# Side-chain changes in a minibinder against a carbohydrate binding domain

The target was a carbohydrate binding domain-containing protein from Verrucomicrobiota.

Target sequence: MRTLRLALLAGMLSLGAGRLAAQTPIEGEDFENVKAQLVDWSATWQPAGEPAVYRPAAKWDSPFTIVADSADAHSGNQALKWEFSGEIQGMVLLNFPPLQVNATELELRFFVKTRGIDKAGRLAVDEADSSGKRLKSNWAAVLVQPSDSWTEVVWRGKVGGDTSRLRVFLAYDGMPAGATVWIDDITVKPVPGN

Starting binder sequence: MSERSKKIEEKSEAFAKKYGVDYSPDGEPFDVTKELAEALFDLFDEIGLPEYTPLVFFAYLTGKSVRLRPRIKDDEYFIELII

Here is the predicted structure of the unmutated complex.
């Protein structure tokens, strides 16, 4: 217990070792499984006038929560709910668990609904190998428009031959108090042969 | 300081010298070109802070300056990223 707390704090602040042990990739997520208690989801944000902070979803002292929500879903019974009780004046990012992939041309899809947000989010995708090591950052960002209805977000790209994981980030430049983002039905598939 | 802290200090100071960026507790923000951003990604991977990579990426995309501040707390060396 004590060692885990020290390793977690150090791993969140400075340690590469916490990185190496941290995350099992997923193949998709419809949030219908009890494992979708979101333990592998996290956020990185910058409090006003302070250094950037990394927070795993399981433990929060922050102006937002990342939880499963049974009241709203695109399909099935649950979705991810990222809800802001307080304003963030700087940048805030939702970190997806790594997505397992096994093809060189891919289509990442998921559904988003928003409330209390009037700006677009930006989605970014990094390529990683089977150990989780970053291979390449993809500089083309997909805009996630605000919408009170479920809308589909699509990222399509070619990846290198050593790429076996995608690391996905959804970022906002500022976030008002009361804002909410829902995410559901994440898939990543090979692009169909023509 | 631990061996990990010494590695972070050595790599980060060498990075700052190589790229001519301000790296001090009271240093000024610097603009991030695409080339500098990619070099920062490599630094963060090397020192075990890959979570900082998407922050720098989005700072570049939105035209924001970045500050790196070395810190020592409880005889451990770490880096604060401020955007």
């Amino acid at each position: 217990m004590r060692t885990l707390r020290l390793a977690l704090l150090a791993g969140m602040l400075s340690l590469g070792a916490g990185r190496l042990a941290a995350q099992t990739p997923i193949e998709g997520e419809d949030f219908e499984n009890v494992k979708a208690q979101l333990v592998d989801w996290s956020a990185t944000w910058q409090p006003a006038g302070e250094p950037a902070v990394y927070r795993p979803a399981a433990k929060w002292d922050s102006p937002f929560t990342i939880v499963a929500d049974s009241a709203d879903a695109h399909s099935g019974n649950q979705a991810l709910k990222w809800e802001f009780s307080g304003e963030i004046q700087g940048m805030v990012l939702l970190n997806f668990p790594p997505l397992q992939v096994n093809a060189t041309e891919l289509e990442l899809r998921f559904f988003v609904k928003t409330r209390g947000i009037d700006k677009a989010g930006r989605l970014a995708v990094d390529e990683a190998d089977s150990s989780g090591k970053r291979l390449k950052s993809n500089w083309a960002a997909v805009l996630v428009q605000p919408s009170d209805s479920w809308t589909e977000v699509v990222w399509r790209g070619k990846v290198g031959g050593d790429t076996s994981r995608l690391r996905v980030f959804l970022a906002y430049d500022g976030m008002p108090a009361g804002a909410t983002v829902w995410i559901d039905d994440i898939t990543v598939k090979p692009v169909p042969g023509n | 300081m631990s061996e990990r802290s010494k590695k972070i200090e050595e790599k980060s100071e060498a990075f700052a010298k190589k790229y001519g960026v301000d790296y001090s507790p009271d240093g000024e923000p610097f603009d991030v070109t695409k080339e500098l951003a990619e070099a920062l990604f490599d630094l963060f991977d090397e020192i075990g802070l890959p979570e900082y990579t998407p922050l720098v990426f989005f700072a570049y995309l939105t035209g924001k300056s970045v500050r790196l501040r070395p810190r020592i707390k409880d005889d451990e060396y770490f880096i604060e990223l401020i955007i």

Every structure and effect described here was predicted by computer rather than measured.

## Helix 3 and its surroundings

The first trial made two binder changes, F57Q in helix 3 and K73E in strand 1, and predicted affinity improved. F57 had rested against target A124 and W139. Q57 kept the tryptophan contact and hydrogen bonded to the backbone of target N138, which a phenyl ring cannot do. K73 had lacked a steady partner, whereas E73 formed a salt bridge with target R55.

The pose also shifted, and binder E38 gained a salt bridge with target R134. Neither change could be credited alone, and both entered the incumbent, the best design so far.

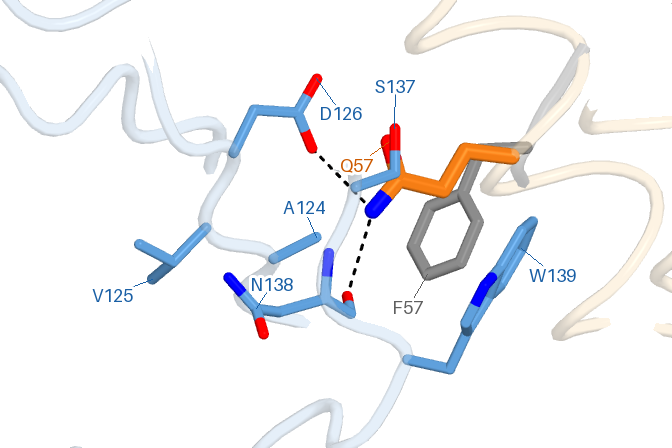
F57Q near target A124, N138 and W139, with the old side chain gray, the new one orange and target residues blue. In every panel, a dashed line is a polar contact in that particular model; a bond that most other predictions lack is treated as absent in the text.

Had the next pair, L49I and P54T, been adopted, the target would have been held far more weakly, according to the prediction. Loop residue 49 still touched target P56, and position 54 in helix 3 still met target L93 and F169, so the contacts did not explain the loss. Both replacements branch close to the backbone and may have fitted poorly around the start of the helix.

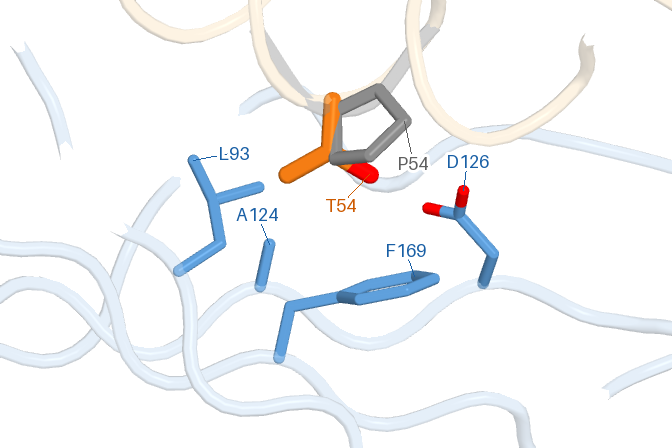
P54T beside target L93 and F169.

Predicted binding by the L61F variant resembled that of the incumbent, so leucine stayed. This helix 3 residue had only grazed target W139 and A141, while the larger ring settled against both and reached target R122. Extra contact at this spot brought no evident benefit.

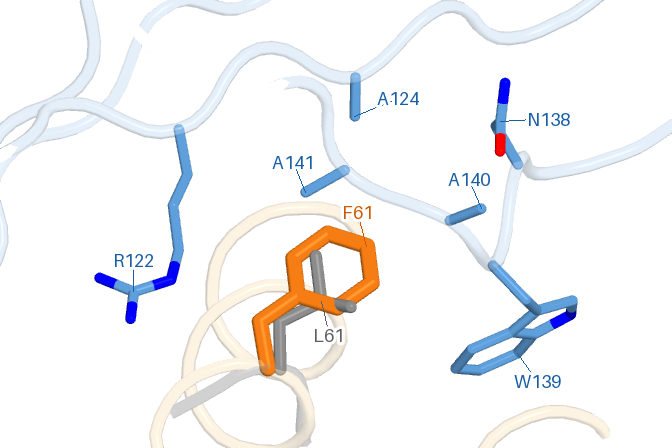
L61F among target R122, W139 and A141.

## Strand 2 and helix 2

The computed effect of I83L, at the binder's C-terminus in strand 2, was negative. Isoleucine had contacted target Y54 and M91, but leucine kept only M91. Since the two side chains are isomers, shape probably mattered here as well as hydrophobicity.

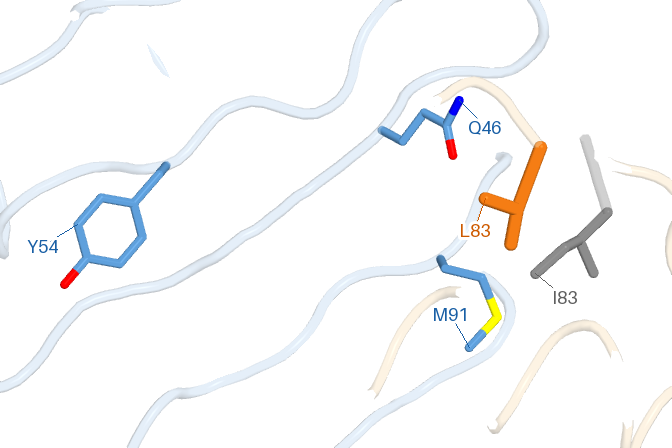
I83L near target Y54 and M91.

Next came F41E in helix 2 with I79Y in strand 2, and the predicted verdict was an impaired binder. F41 had lain across target R134, S137 and W139. E41 made a salt bridge with R134 and a hydrogen bond to S137, but also brought its negative charge close to target D126. Position 79 touched the target only lightly before and after.

The pose moved, and binder E38 lost its salt bridge to target R134 and its hydrogen bond to W139. The new acid may have competed with E38, although the tyrosine could have contributed too.

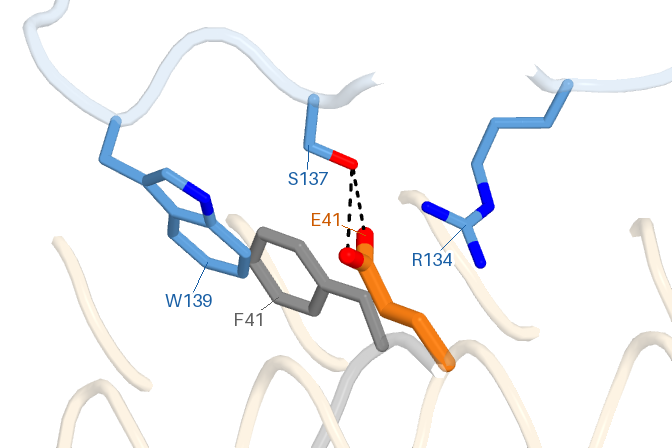
F41E facing target R134, S137 and W139.

## Along helix 3, with changes in strand 1 and helix 2

For the P54Y variant, modelled affinity declined. Tyrosine retained the proline's contacts with target L93 and F169, reached L20 and hydrogen bonded to R167. However, binder F58, one helical turn away, lost contact with target A124. The bulky ring may have gained its own contacts at the expense of its neighbor's fit.

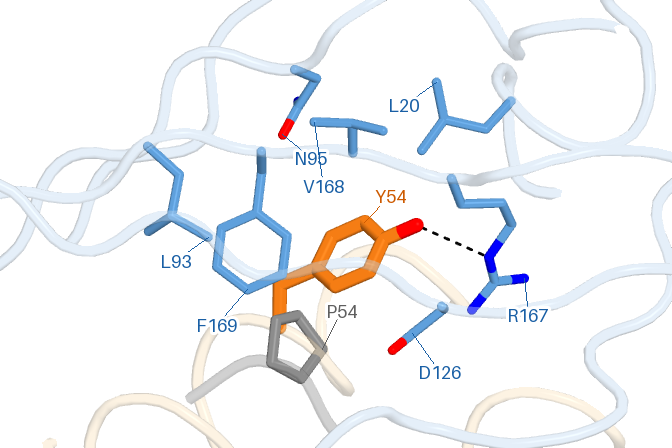
P54Y among target L20, L93, R167 and F169.

With L61F and E73G together, the binder was expected to hold the target more weakly. F61 again reached target R122 and W139, while glycine gave up the strand 1 salt bridge to target R55. Because L61F alone had been neutral, E73G was the likelier cause, through either the missing charge pair or a more flexible strand.

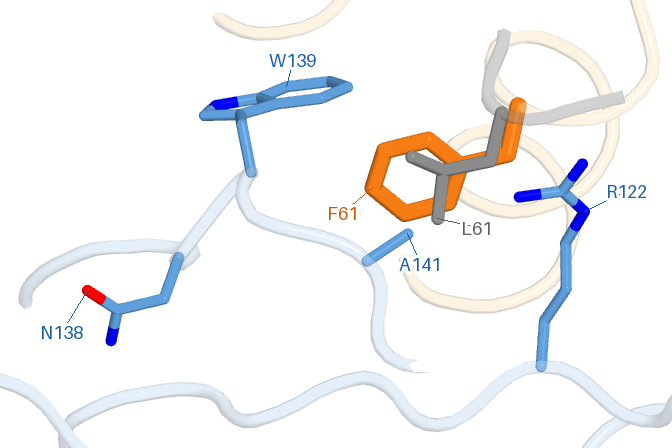
L61F next to target R122 and W139.

Computed binding by the variant carrying F41A and L61E trailed far behind the incumbent's. Alanine kept only target R134, abandoning S137 and W139, and E61 put a charged side chain against the tryptophan that leucine had just brushed. Binder K34 and A37 also came away from target W139, and E38 lost its hydrogen bond to it. F41 may have helped seat helix 2 there, but it was never changed alone.

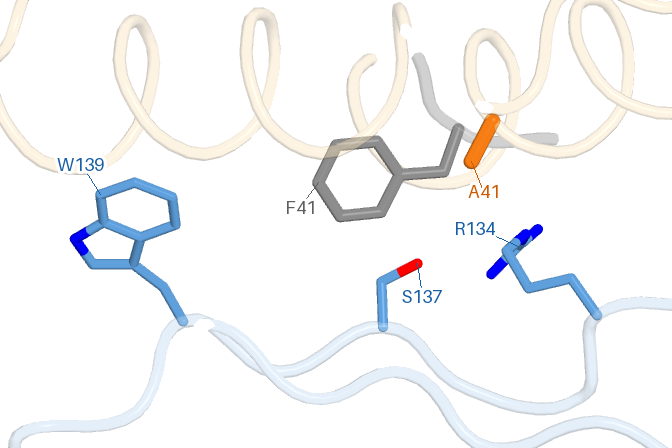
F41A opposite target R134, S137 and W139.

The predicted effect of Q57Y with F58D was strongly negative. Y57 still lay against target W139 but lacked the hydrogen bond to the N138 backbone. F58 had covered target M91, R122, A124 and A171, and aspartate replaced all of that with a salt bridge to R122. Binder helix 2 again lost contacts with target W139. A charge pair was probably poor compensation for uncovering a largely nonpolar patch, though the two changes were not separated.

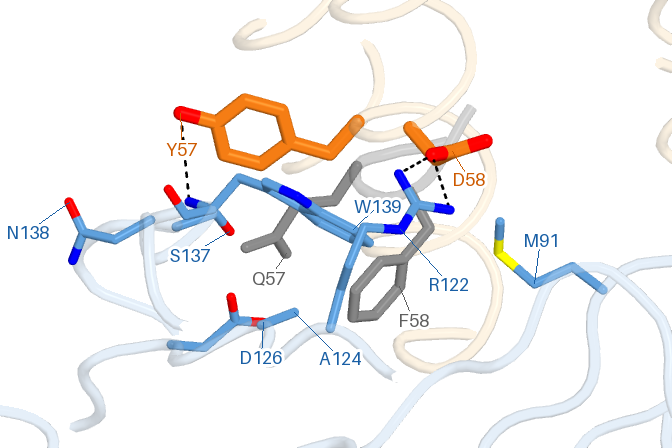
Q57Y and F58D near target M91, R122, A124, N138 and W139.

## The two ends of helix 3

For P50L, at the start of helix 3, the computed verdict was a weaker binder. Proline had scarcely reached target R167, whereas leucine contacted target A21. Binder Y52 gained contact with target R55, but binder R71 also came near that positive charge. Repulsion between the arginines was one possible reason for the decline.

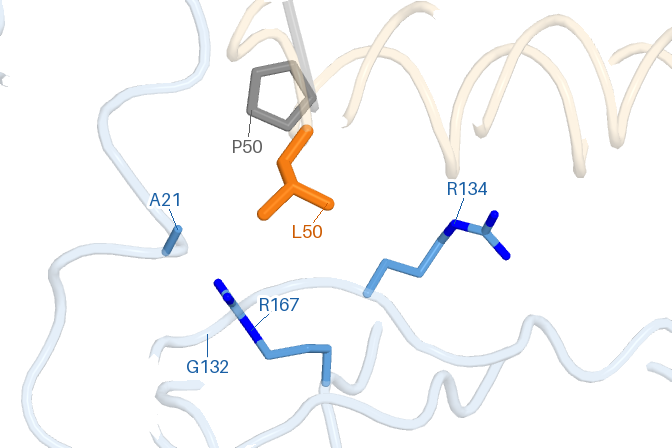
P50L with target A21 and R167.

For the variant combining E51Q in helix 3 with R69W in strand 1, predicted affinity fell. Both original residues had been peripheral, E51 skimming target R19 and T44, and R69 skimming V53. In a shifted pose, Q51 met target A17 and W69 met target P51. These added contacts offered no clear explanation for the loss.

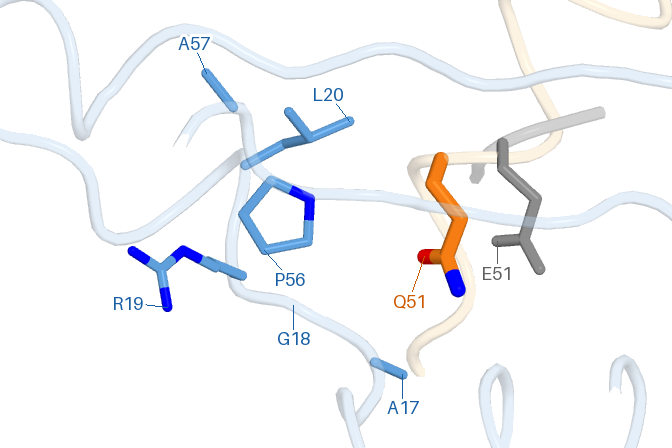
E51Q near target A17 and R19.

With T62W, at the far end of helix 3, the target was predicted to be held more tightly, and this variant became the incumbent. Threonine had hardly touched target R122. Tryptophan spread across target M91, R122, A171, Y172 and D173, suggesting that its broad ring covered strand surface beyond a small residue's reach.

Elsewhere, the backbone of binder L61 gained a hydrogen bond to target R122, binder K64 met target M91, and binder I83 formed a backbone hydrogen bond with target A52. As the only change in this trial, T62W could be credited with the gain.

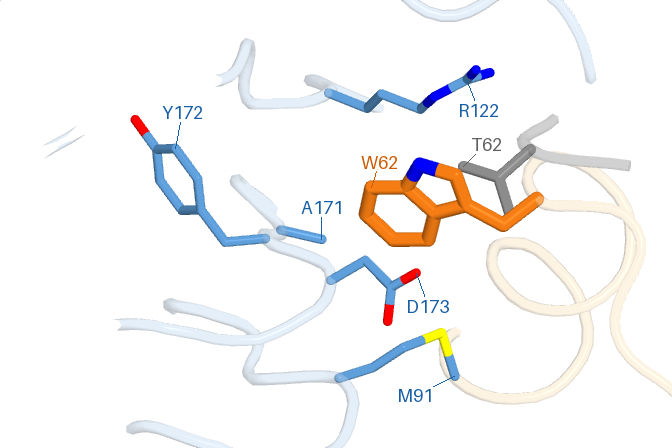
T62W against target M91, R122, A171, Y172 and D173.

## The charged residues of helix 2

Modelled binding by the D45G variant was about level with the new incumbent, which kept D45. Glycine lost the salt bridge with target R134 and found no steady contact of its own. Binder E38 and D42 already paired with that arginine, which probably made another acid dispensable.

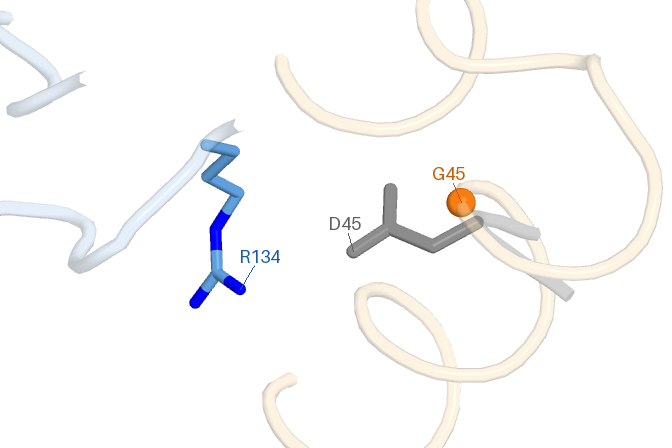
D45G beside target R134.

The effect of K34I on predicted binding was neutral, and lysine was retained. Both side chains leaned on target W139. Lysine's hydrocarbon stem presumably supplied much the same contact as isoleucine, with the charge adding little.

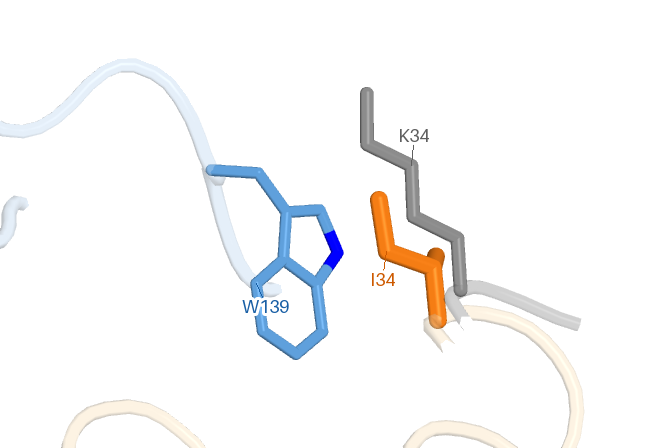
K34I alongside target W139.

## The start and middle of helix 3

The predicted verdict on P50Q was an equivalent binder, so the incumbent stood. Proline by then rested on target L20, while glutamine made only glancing contact with target A17. Proline itself therefore seemed inessential, and the earlier P50L decline may have reflected something particular to leucine or to the previous incumbent.

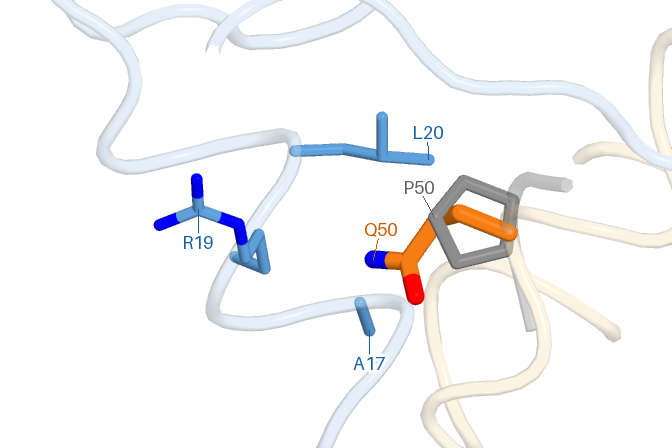
P50Q near target A17, R19 and L20.

For the variant with L55T and A59L, computed affinity dropped sharply. L55 had spanned target T44, Y54 and L93, but the shorter, more polar threonine kept only Y54. L59 pressed on target M91, which alanine had merely brushed. The pose shifted, binder E38 and D42 lost their salt bridges with target R134, and E38 lost its hydrogen bond to target W139. Removing bulk at one position and adding it a turn later may have tilted the binder.

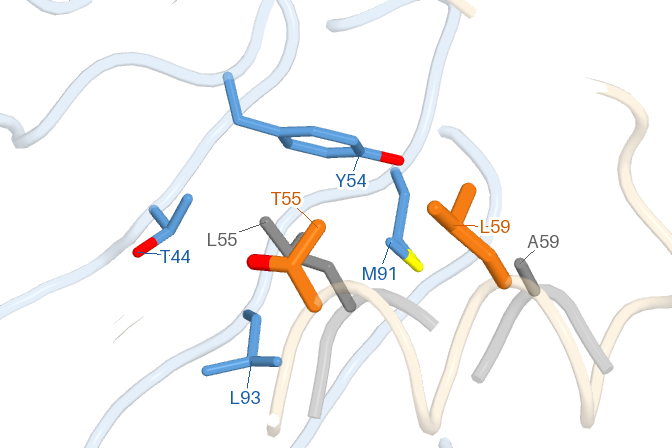
L55T and A59L facing target T44, Y54, M91 and L93.

## The whole interface

The best design carried F57Q, T62W and K73E. Its predicted binding was far better than that of the starting design, and its interface was modelled with confidence.

Final binder sequence: MSERSKKIEEKSEAFAKKYGVDYSPDGEPFDVTKELAEALFDLFDEIGLPEYTPLVQFAYLWGKSVRLRPRIEDDEYFIELII

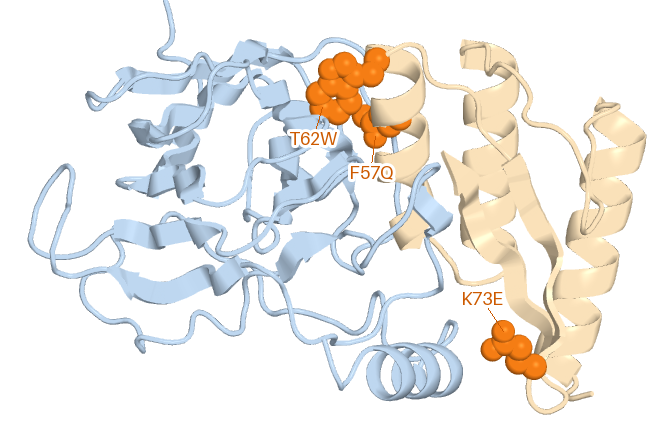
The final complex, with the target pale blue, the binder pale orange and the side chains changed by F57Q, T62W and K73E as orange spheres.

The predictions favored a helix that laid nonpolar side chains across the target's strands. Binder P54 and L55 sat around target L93, F58 covered target A124 and A171, and a large aromatic at 62 extended the coverage toward target Y172. Binder strand 2 added backbone hydrogen bonds to target A52 and Y54, with isoleucine preferred over leucine at 83.

Around that core, the favored design had an aromatic at 41 against target W139, a glutamine at 57 hydrogen bonding to target D126 and the N138 backbone, and acids facing the target's arginines: E38 and D42 at R134, and E73 and E80 at R55. Several of these preferences rested on paired changes or on contacts alone. Binder positions 34, 45 and 50 each tolerated a substitution.

The predictions argued against a bulky ring at binder position 54, leucine at 50, and combinations that put small or polar residues at 41, 55 or 58. A new salt bridge or extra contact was no guarantee of better predicted binding, especially when helix 2 lost contacts with target R134 or W139.